# Mutations in a minibinder modelled against a Priestia DUF2642 protein

The binder covers a surface built mainly from β-strands on its target, a DUF2642 domain-containing protein from Priestia. Much of this surface is nonpolar or aromatic, including F, L, V and Y side chains, but it also carries glutamates and lysines. All structures and outcomes described here are computed predictions, and none has been confirmed by experiment.

Target sequence: MALIYGNSGNSANSNVIPGNSNSPITGENPCSCTTSDDFRNYLLTLQSQRVRITTSSEEFSGILLAIKSDYIVLAENQGSLVLIPISKIRTVAEI

Starting binder, 89 residues: SLERLVEEAAERAREMSLEQKADVIRAAARESNFNYFGFRGVRDVRIAEDDGKPRLVFTSKDGSEEIIVPIEDAEDIVRAFFYLRLLNQ

Predicted complex (target, then binder):
């Protein structure tokens, strides 16, 4: 339940498979910080689920109705609707 | 299931004319808050022509700003509203 993914957009790029000594060995990586494409793919797995989403200034909870190329549609209770640009999302957690 | 409710709502929204979508969104804006890309609260929804094509225009809560809403966003908003109504039945 406390599994939270952050959208940092940049730690986990496929840093090249270089073959150089001091290069970081890349490849797979565990990490929690992912690129925005990876974060969007994770959001797709949460479609139709209840989630908690944070931005730099606000926190939203509701059903993740749709994931578009650059924003999501979240349905909060009581008919409230939130459209949030994916680039503004800091974390998402399934609840 | 939620997926079926989402699909049912999408079908209903897709069948609506722009005028019907505007009516639904206007009613939703009067009954609930919604956040459109940080634009909180909508005082009015009207149809206007922009470049010879009808479009929705949202007026902000204090009346000082207007924003043109792409047709695809209008449909998404209506689908979400229908979904919430189906879920709360």
């Amino acid at each position: 339940m406390a599994l939270i993914y952050g959208n940092s957009g940049n730690s986990a790029n496929s840093n090249v498979i270089p073959g150089n000594s001091n290069s970081p060995i890349t490849g797979e990586n565990p990490c929690s910080c992912t690129t925005s494409d990876d974060f969007r793919n994770y959001l797709l797995t949460l479609q139709s689920q209840r989630v908690r989403i944070t931005t730099s200034s606000e926190e939203f909870s509701g059903i993740l109705l749709a994931i578009k190329s650059d924003y999501i549609v979240l349905a909060e209770n009581q008919g409230s609707l939130v459209l949030i640009p994916i680039s503004k999302i800091r974390t998402v957690a399934e609840i | 299931s939620l997926e079926r409710l989402v699909e049912e709502a999408a079908e209903r929204a897709r069948e609506m004319s722009l005028e019907q979508k505007a009516d639904v969104i206007r009613a939703a804006a009067r009954e609930s808050n919604f956040n459109y890309f940080g634009f909180r609260g909508v005082r009015d929804v009207r149809i206007a022509e922009d470049d010879g094509k009808p479009r929705l225009v949202f007026t902000s809560k204090d009346g000082s700003e207007e924003i043109i809403v792409p047709i695809e966003d209008a449909e998404d908003i209506v689908r979400a509203f229908f979904y919430l109504r189906l879920l709360n039945q």

Each variant is built on the best design so far, called the incumbent, and compared with it. The first incumbent is the starting binder, which cannot be placed reliably on the target.

## 1. N35L/I77W

With N35L/I77W, the binder is predicted to grip the target worse. A polar loop residue becomes hydrophobic, and an aliphatic residue in helix 3 becomes a bulky aromatic. Neither design has a dependable binding geometry, so contacts cannot explain the loss. Both mutations are dropped.

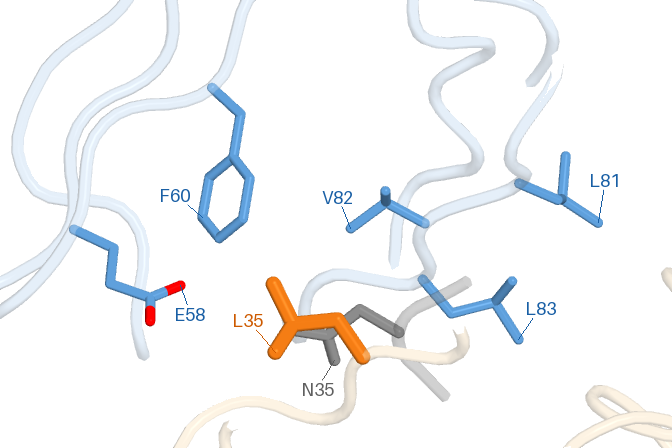
Binder N35L with target E58, F60, L81, V82 and L83; close-ups show the old side chain in gray, the new one in orange and target residues in blue. The close-ups each come from a single predicted structure, whose polar contacts are dashed; the text follows the consensus of the predictions, so the two can differ.

## 2. L2S/R40K/D76K

Carrying L2S/R40K/D76K, the design is expected to bind more weakly than the incumbent. Helix 1 loses a hydrophobic side chain, loop position 40 stays positive, and position 76 in helix 3 reverses its charge. The complex remains uncertain, leaving the cause open, and the starting binder stays.

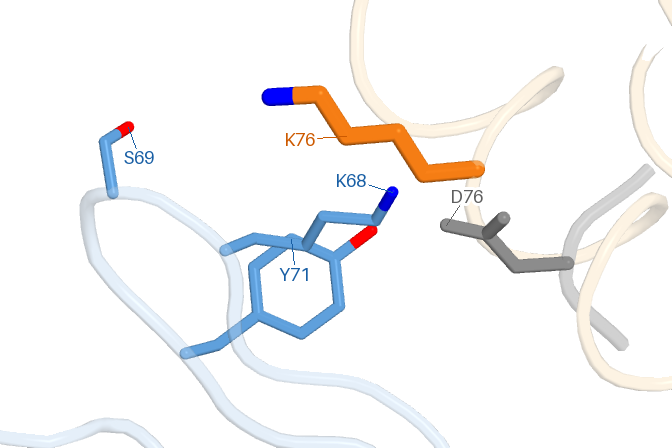
Binder D76K with target K68, S69 and Y71.

## 3. E3R/R79V/A80L

The binder bearing E3R/R79V/A80L is predicted to stick about as well as the incumbent. A charge reversal in helix 1 and added hydrophobic surface on helix 3 still yield no well-defined interface. None of the mutations is kept.

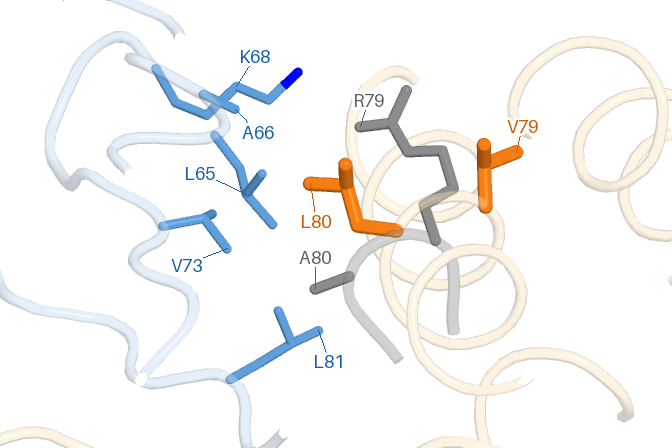
Binder A80L and R79V with target L65, A66, K68, V73 and L81.

## 4. F37Y/R79F/A80V

Variant F37Y/R79F/A80V shows a loss in computed affinity. The aromatic ring at loop position 37 gains a hydroxyl, while helix 3 takes a phenylalanine and a β-branched valine. There are no trustworthy contacts from which to assign a cause, and the variant is discarded.

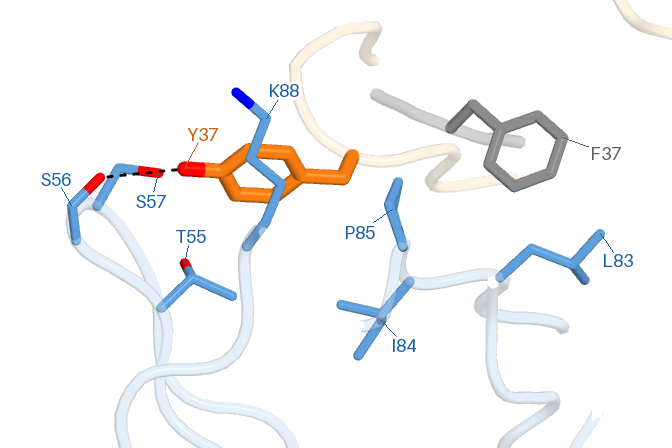
Binder F37Y with target T55, S56, S57, L83, I84, P85 and K88.

## 5. N35T/D76I

Predicted affinity after N35T/D76I is reduced. Both new residues are β-branched, and the isoleucine removes a negative charge from helix 3. The binder's placement is unresolved before and after, so the loss has no structural explanation. The incumbent stands.

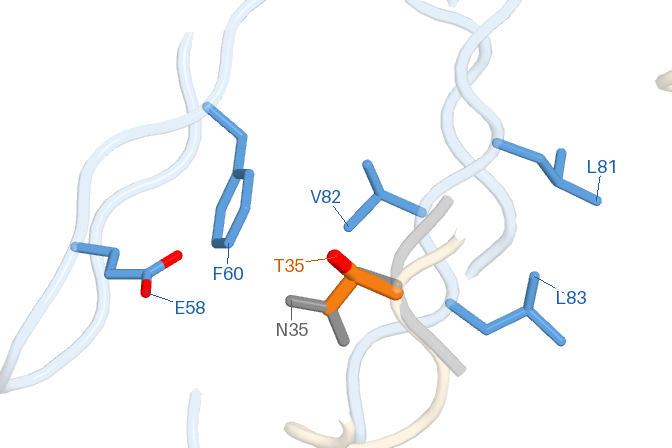
Binder N35T with target E58, F60, L81, V82 and L83.

## 6. N35M/D73Y/D76L

With N35M/D73Y/D76L, the modelled grip on the target is worse. Methionine replaces the loop amide, and two aspartates in helix 3 give way to larger, uncharged residues. This added hydrophobicity does not settle the binder on the target, and the mutations are dropped.

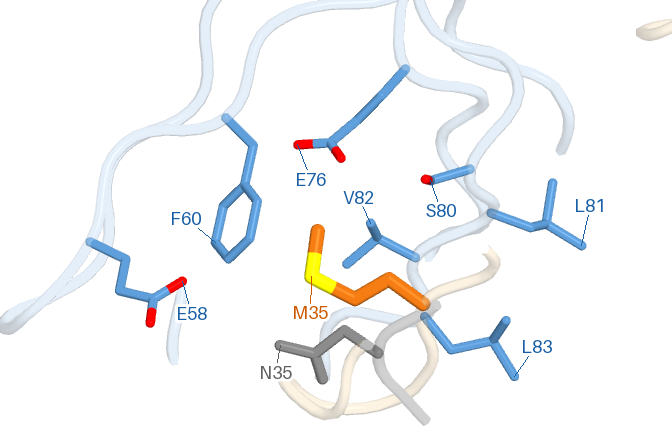
Binder N35M with target E58, F60, E76 and S80 through L83.

## 7. E75A

Carrying E75A, the binder is predicted to be no different in strength from the incumbent. Trimming this acidic side chain from helix 3 leaves the binding geometry undetermined. The starting sequence is retained.

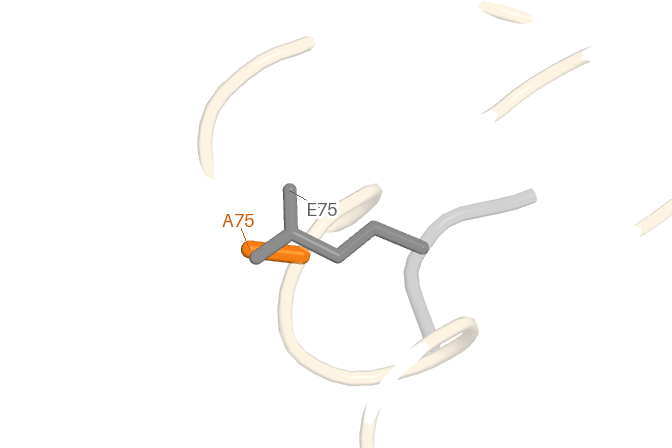
Binder E75A, with no target residue near enough to draw.

## 8. N35I/A80D/F81Y

The binder bearing N35I/A80D/F81Y is predicted to stick better than the incumbent, and it now takes up a defined position. In helix 3, binder D80 rests against target L65 and L81, while binder Y81 grazes target L81. Binder I35, in the loop, lightly meets target L81 and L83.

All three new residues thus reach target leucines. Aspartate is an unusual partner for these and may present its methylene to them while its carboxylate stays hydrated. The individual contributions cannot be separated. This variant becomes the incumbent.

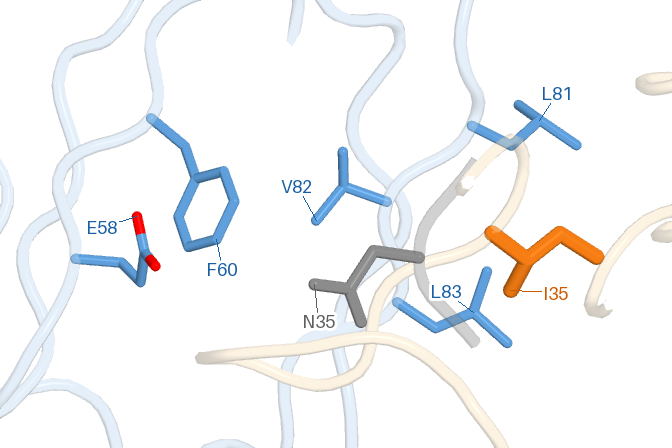
Binder N35I with target E58, F60, L81, V82 and L83.

## 9. F37P

Variant F37P shows a large loss in predicted affinity. In the incumbent, binder F37 lies against target L83, and with proline the binder can no longer be placed reliably. This arrangement of the loop plausibly depends on the aromatic contact, or on a backbone shape that proline disfavors. F37 is retained.

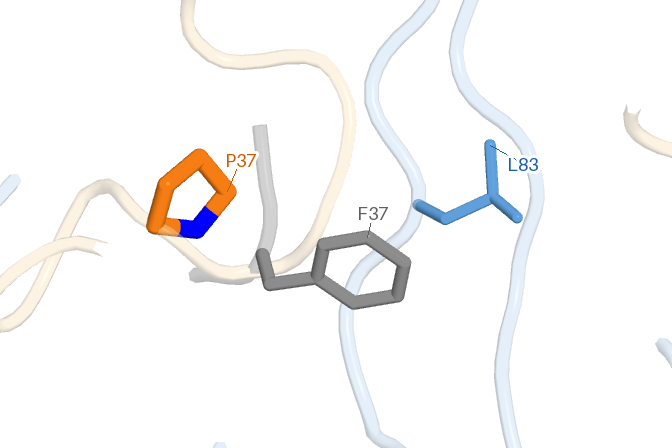
Binder F37P with target L83.

## 10. I35N/I67L

Computed affinity after I35N/I67L is improved. In strand 3, binder I67 contacts target P85, whereas L67 nestles against target Y71 and L83. The restored binder N35 gives up the isoleucine's faint contacts and has no stable partner, and binder F34 loses its packing against target L81.

Leucine branches farther from the backbone than isoleucine and may fit the target's tyrosine and leucine better, although the reversion could also contribute. Both mutations are carried forward.

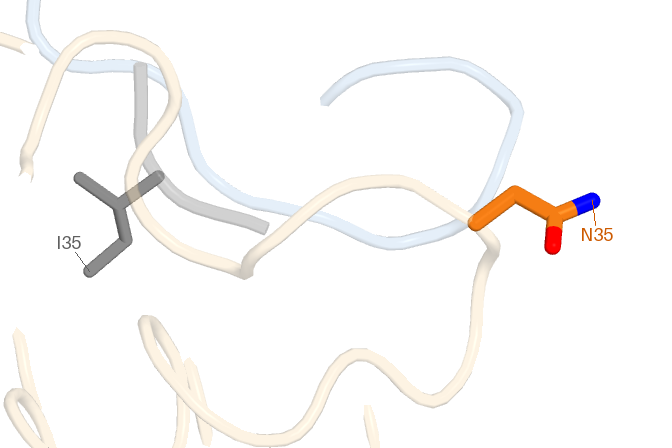
Binder I35N, with the old binder superposed on the new pose and no target residue near enough to draw.

## 11. F34L/F37P/P54R

With F34L/F37P/P54R, the binder is predicted to grip the target better. Binder F34 only brushes target Q78 and S80, and L34 has no lasting contact. Position 37 trades marginal contact with target S80 and L81 for marginal contact with G79. Position 54, in strand 2, is unengaged either way. Elsewhere, binder R40 comes to rest against target E76.

These contacts do little to explain the gain. Unlike in variant 9, however, the phenylalanine replaced at position 37 is no longer seated on target L83, which may make proline tolerable here. All three mutations enter the incumbent.

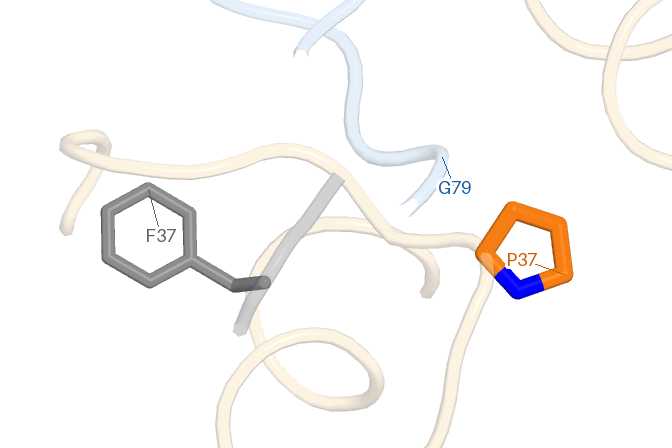
Binder F37P with target G79, the old binder superposed on the new pose.

## 12. N33Q/P37A/F39Y

Carrying N33Q/P37A/F39Y, the design is expected to bind about as strongly as the incumbent, although it shifts on the target. Binder A37 contacts target F60 and I84 and forms a main-chain hydrogen bond with L83, where proline only skims target G79. Binder Q33 and N35 gain main-chain bonds to target L81, and binder L34 settles onto target L81 and L83.

In exchange, binder position 39 leaves those leucines and just reaches target E58. Binder G38 loses its main-chain bond to target L81, and binder R40 loses its packing against target F60 and E76. Gains and losses appear to cancel, and the incumbent stays.

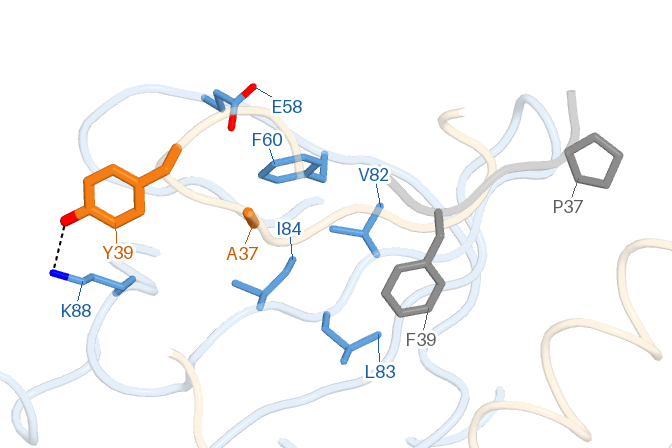
Binder P37A and F39Y with target E58, F60, V82, L83, I84 and K88, the old binder superposed on the new pose.

## 13. F39W/I77Y/Y81M

The binder bearing F39W/I77Y/Y81M is predicted to stick far worse than the incumbent. Binder F39 covers target L81 and L83, but W39 finds no stable partner. In helix 3, Y77 keeps the isoleucine's contact with target Y71, adds a hydrogen bond to it and reaches target L83. Binder M81 meets target L81 more fully than tyrosine does.

The binder also shifts. Its main-chain bonds to target L81 pass from G38 and R40 to N33 and N35, its L34 meets target L83, and its R40 stops packing against target E76. The new contacts do not translate into predicted affinity, perhaps because the larger aromatics fit poorly. The variant is discarded.

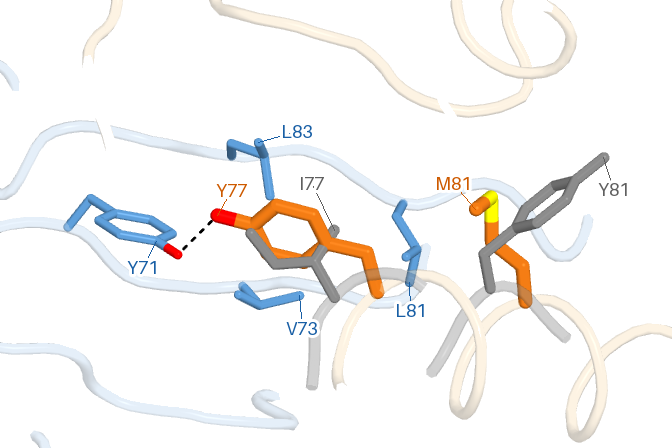
Binder I77Y and Y81M with target Y71, V73, L81 and L83.

## 14. V42F

Variant V42F shows a large gain in predicted affinity. Valine at this binder loop position makes no persistent contact, whereas the longer phenylalanine lays its nonpolar ring against target L83. The binder shifts, so that its L34 replaces its F39 on target L81 and L83, and its N33 gains a main-chain bond to target L81 as its G38 loses one.

As the only mutation, V42F accounts for the gain. Similar loop rearrangements bring no benefit in variants 12 and 13, which suggests that the ring's coverage of target L83 matters beyond the shift itself. This variant becomes the incumbent.

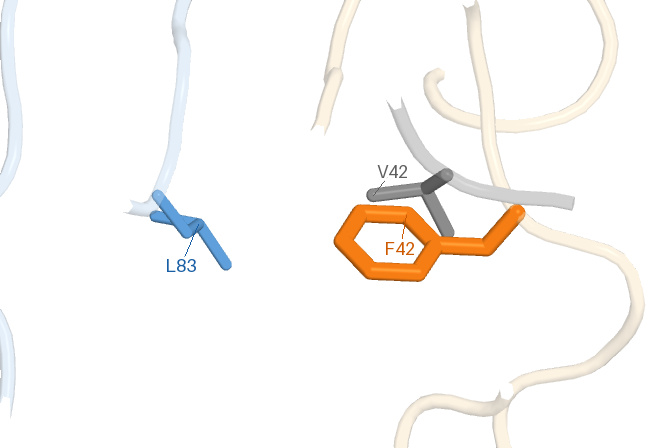
Binder V42F with target L83.

## 15. E8M/L18A/D23E

Modelled affinity after E8M/L18A/D23E is essentially unchanged. These positions in helices 1 and 2 have no sustained contact with the target before or after, which probably explains why their charge and size matter little. The mutations are not kept.

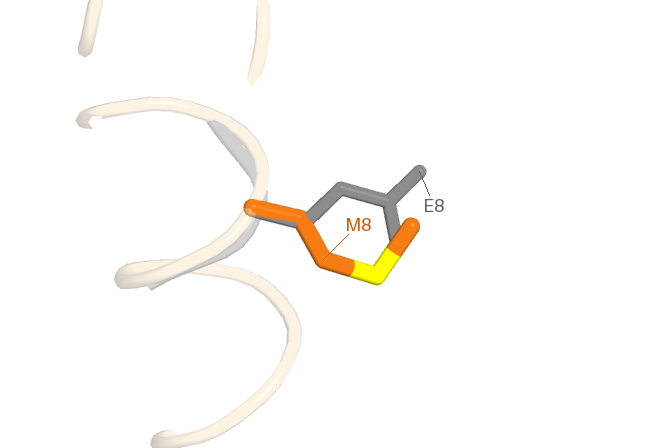
Binder E8M, with no target residue near enough to draw.

## 16. E31K/D44S/L84A

With E31K/D44S/L84A, the predicted grip is about the same. Binder positions 31, in helix 2, and 44, in strand 1, remain outside the interface. In helix 3, L84 contacts target A75 and L81, while the smaller A84 sits against target G79. Binder D80 also loses target L81, but binder Y83 and N88 pick up target L65 and G79, respectively. These neighbors may compensate for the missing leucine. The incumbent is retained.

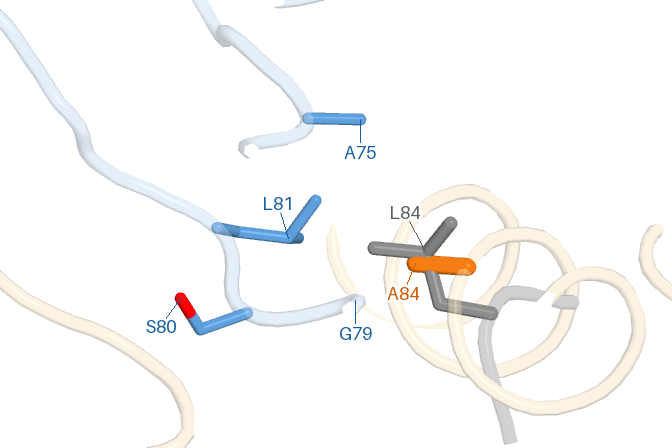
Binder L84A with target A75, G79, S80 and L81.

## 17. N35R/E65Q/P70M

Carrying N35R/E65Q/P70M, the design is expected to be a far weaker binder than the incumbent, and its placement becomes uncertain. In the incumbent, binder N35 forms main-chain bonds with target L81 and L83 and lies against V82. Binder E65, also in a loop, forms a salt bridge with target K88, and binder P70 in strand 3 grazes target S69 and Y71.

Glutamine cannot keep the charge pair, and a long arginine may disturb the close backbone pairing, but no mutation is isolated. All three are dropped.

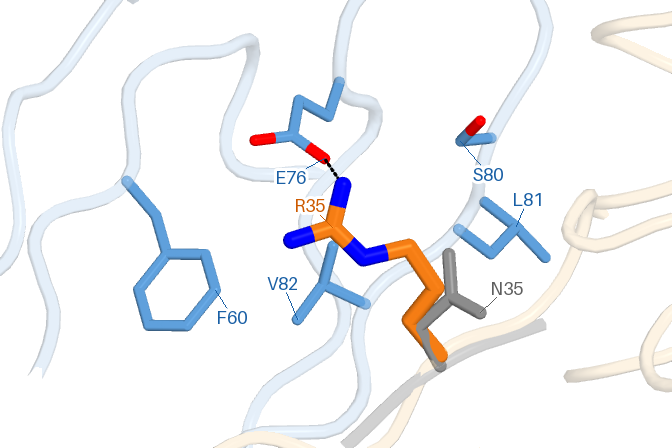
Binder N35R with target F60, E76, S80, L81 and V82.

## 18. N33W/F58Y/L67Y

The binder bearing N33W/F58Y/L67Y is predicted to stick far worse than the incumbent, with no dependable binding geometry. Beforehand, binder N33 bonds to the main chain of target L81, binder F58 in strand 2 contacts target L83, and binder L67 contacts target Y71 and L83. The tyrosines may force hydroxyls into a snug nonpolar cluster, and tryptophan may crowd the loop, though their shares of the loss are unknown. The incumbent stands.

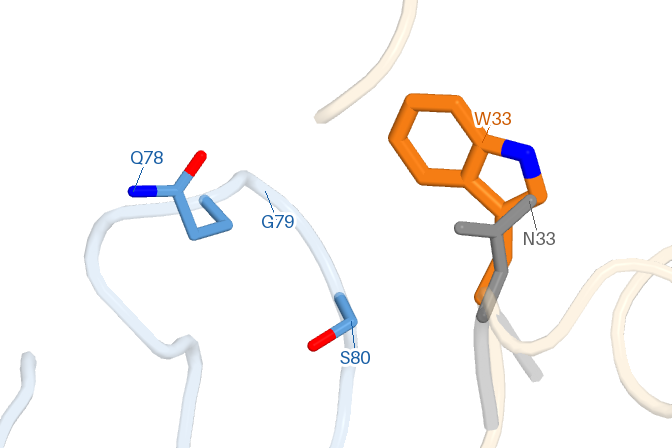
Binder N33W with target Q78, G79 and S80.

## The final design and what the target favors

The best design is variant 14, which is predicted to bind far better than the start and has a confidently modelled interface. It carries F34L/F37P/V42F/P54R/I67L/A80D/F81Y.

Final sequence: SLERLVEEAAERAREMSLEQKADVIRAAARESNLNYPGFRGFRDVRIAEDDGKRRLVFTSKDGSEELIVPIEDAEDIVRDYFYLRLLNQ

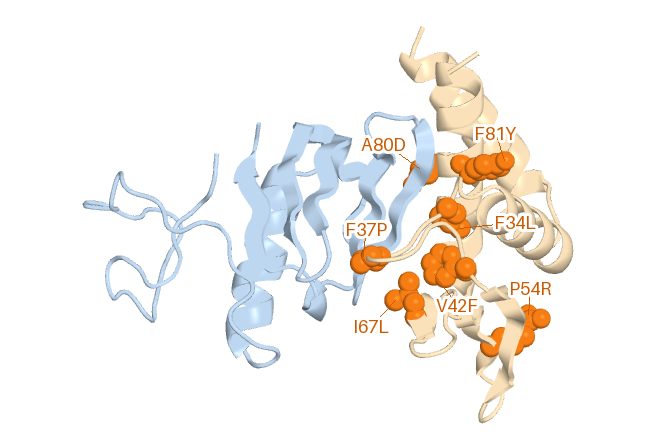
The whole final complex, with the target in pale blue, the binder in pale orange and side chains that differ from the start as orange spheres.

The predictions favor hydrophobic coverage of target L81, L83 and Y71. Binder L34, F42, F58 and L67 surround target L83, with the clearest evidence supporting phenylalanine at 42. Binder L67 and V69 cover target Y71, and binder L34, D80 and L84 cover target L81, although alanine at 84 is tolerated in one combination.

They also favor a loop that pairs with the target's strand, here through the main chains of binder N33 and N35. Next to these, binder Y36 and P37 lie against target P85 and K88, and the compact proline also reaches target T55, F60 and I84. Complementary charges complete the site: binder R40 with target E58 and E76, binder E65 with target K88, and binder D76 with target K68. Binder D73 adds a hydrogen bond to target Y71.

Changes to avoid, on the evidence of combined mutations only, are removing the acids at binder positions 65 and 76, placing very large residues at 33 and 35, introducing tyrosines at 58 and 67, and enlarging 39 and 77 together. Added hydrophobicity alone brings no consistent predicted benefit. What the predictions favor is a nonpolar side chain sized to reach the target's leucines while leaving room for the backbone pairing.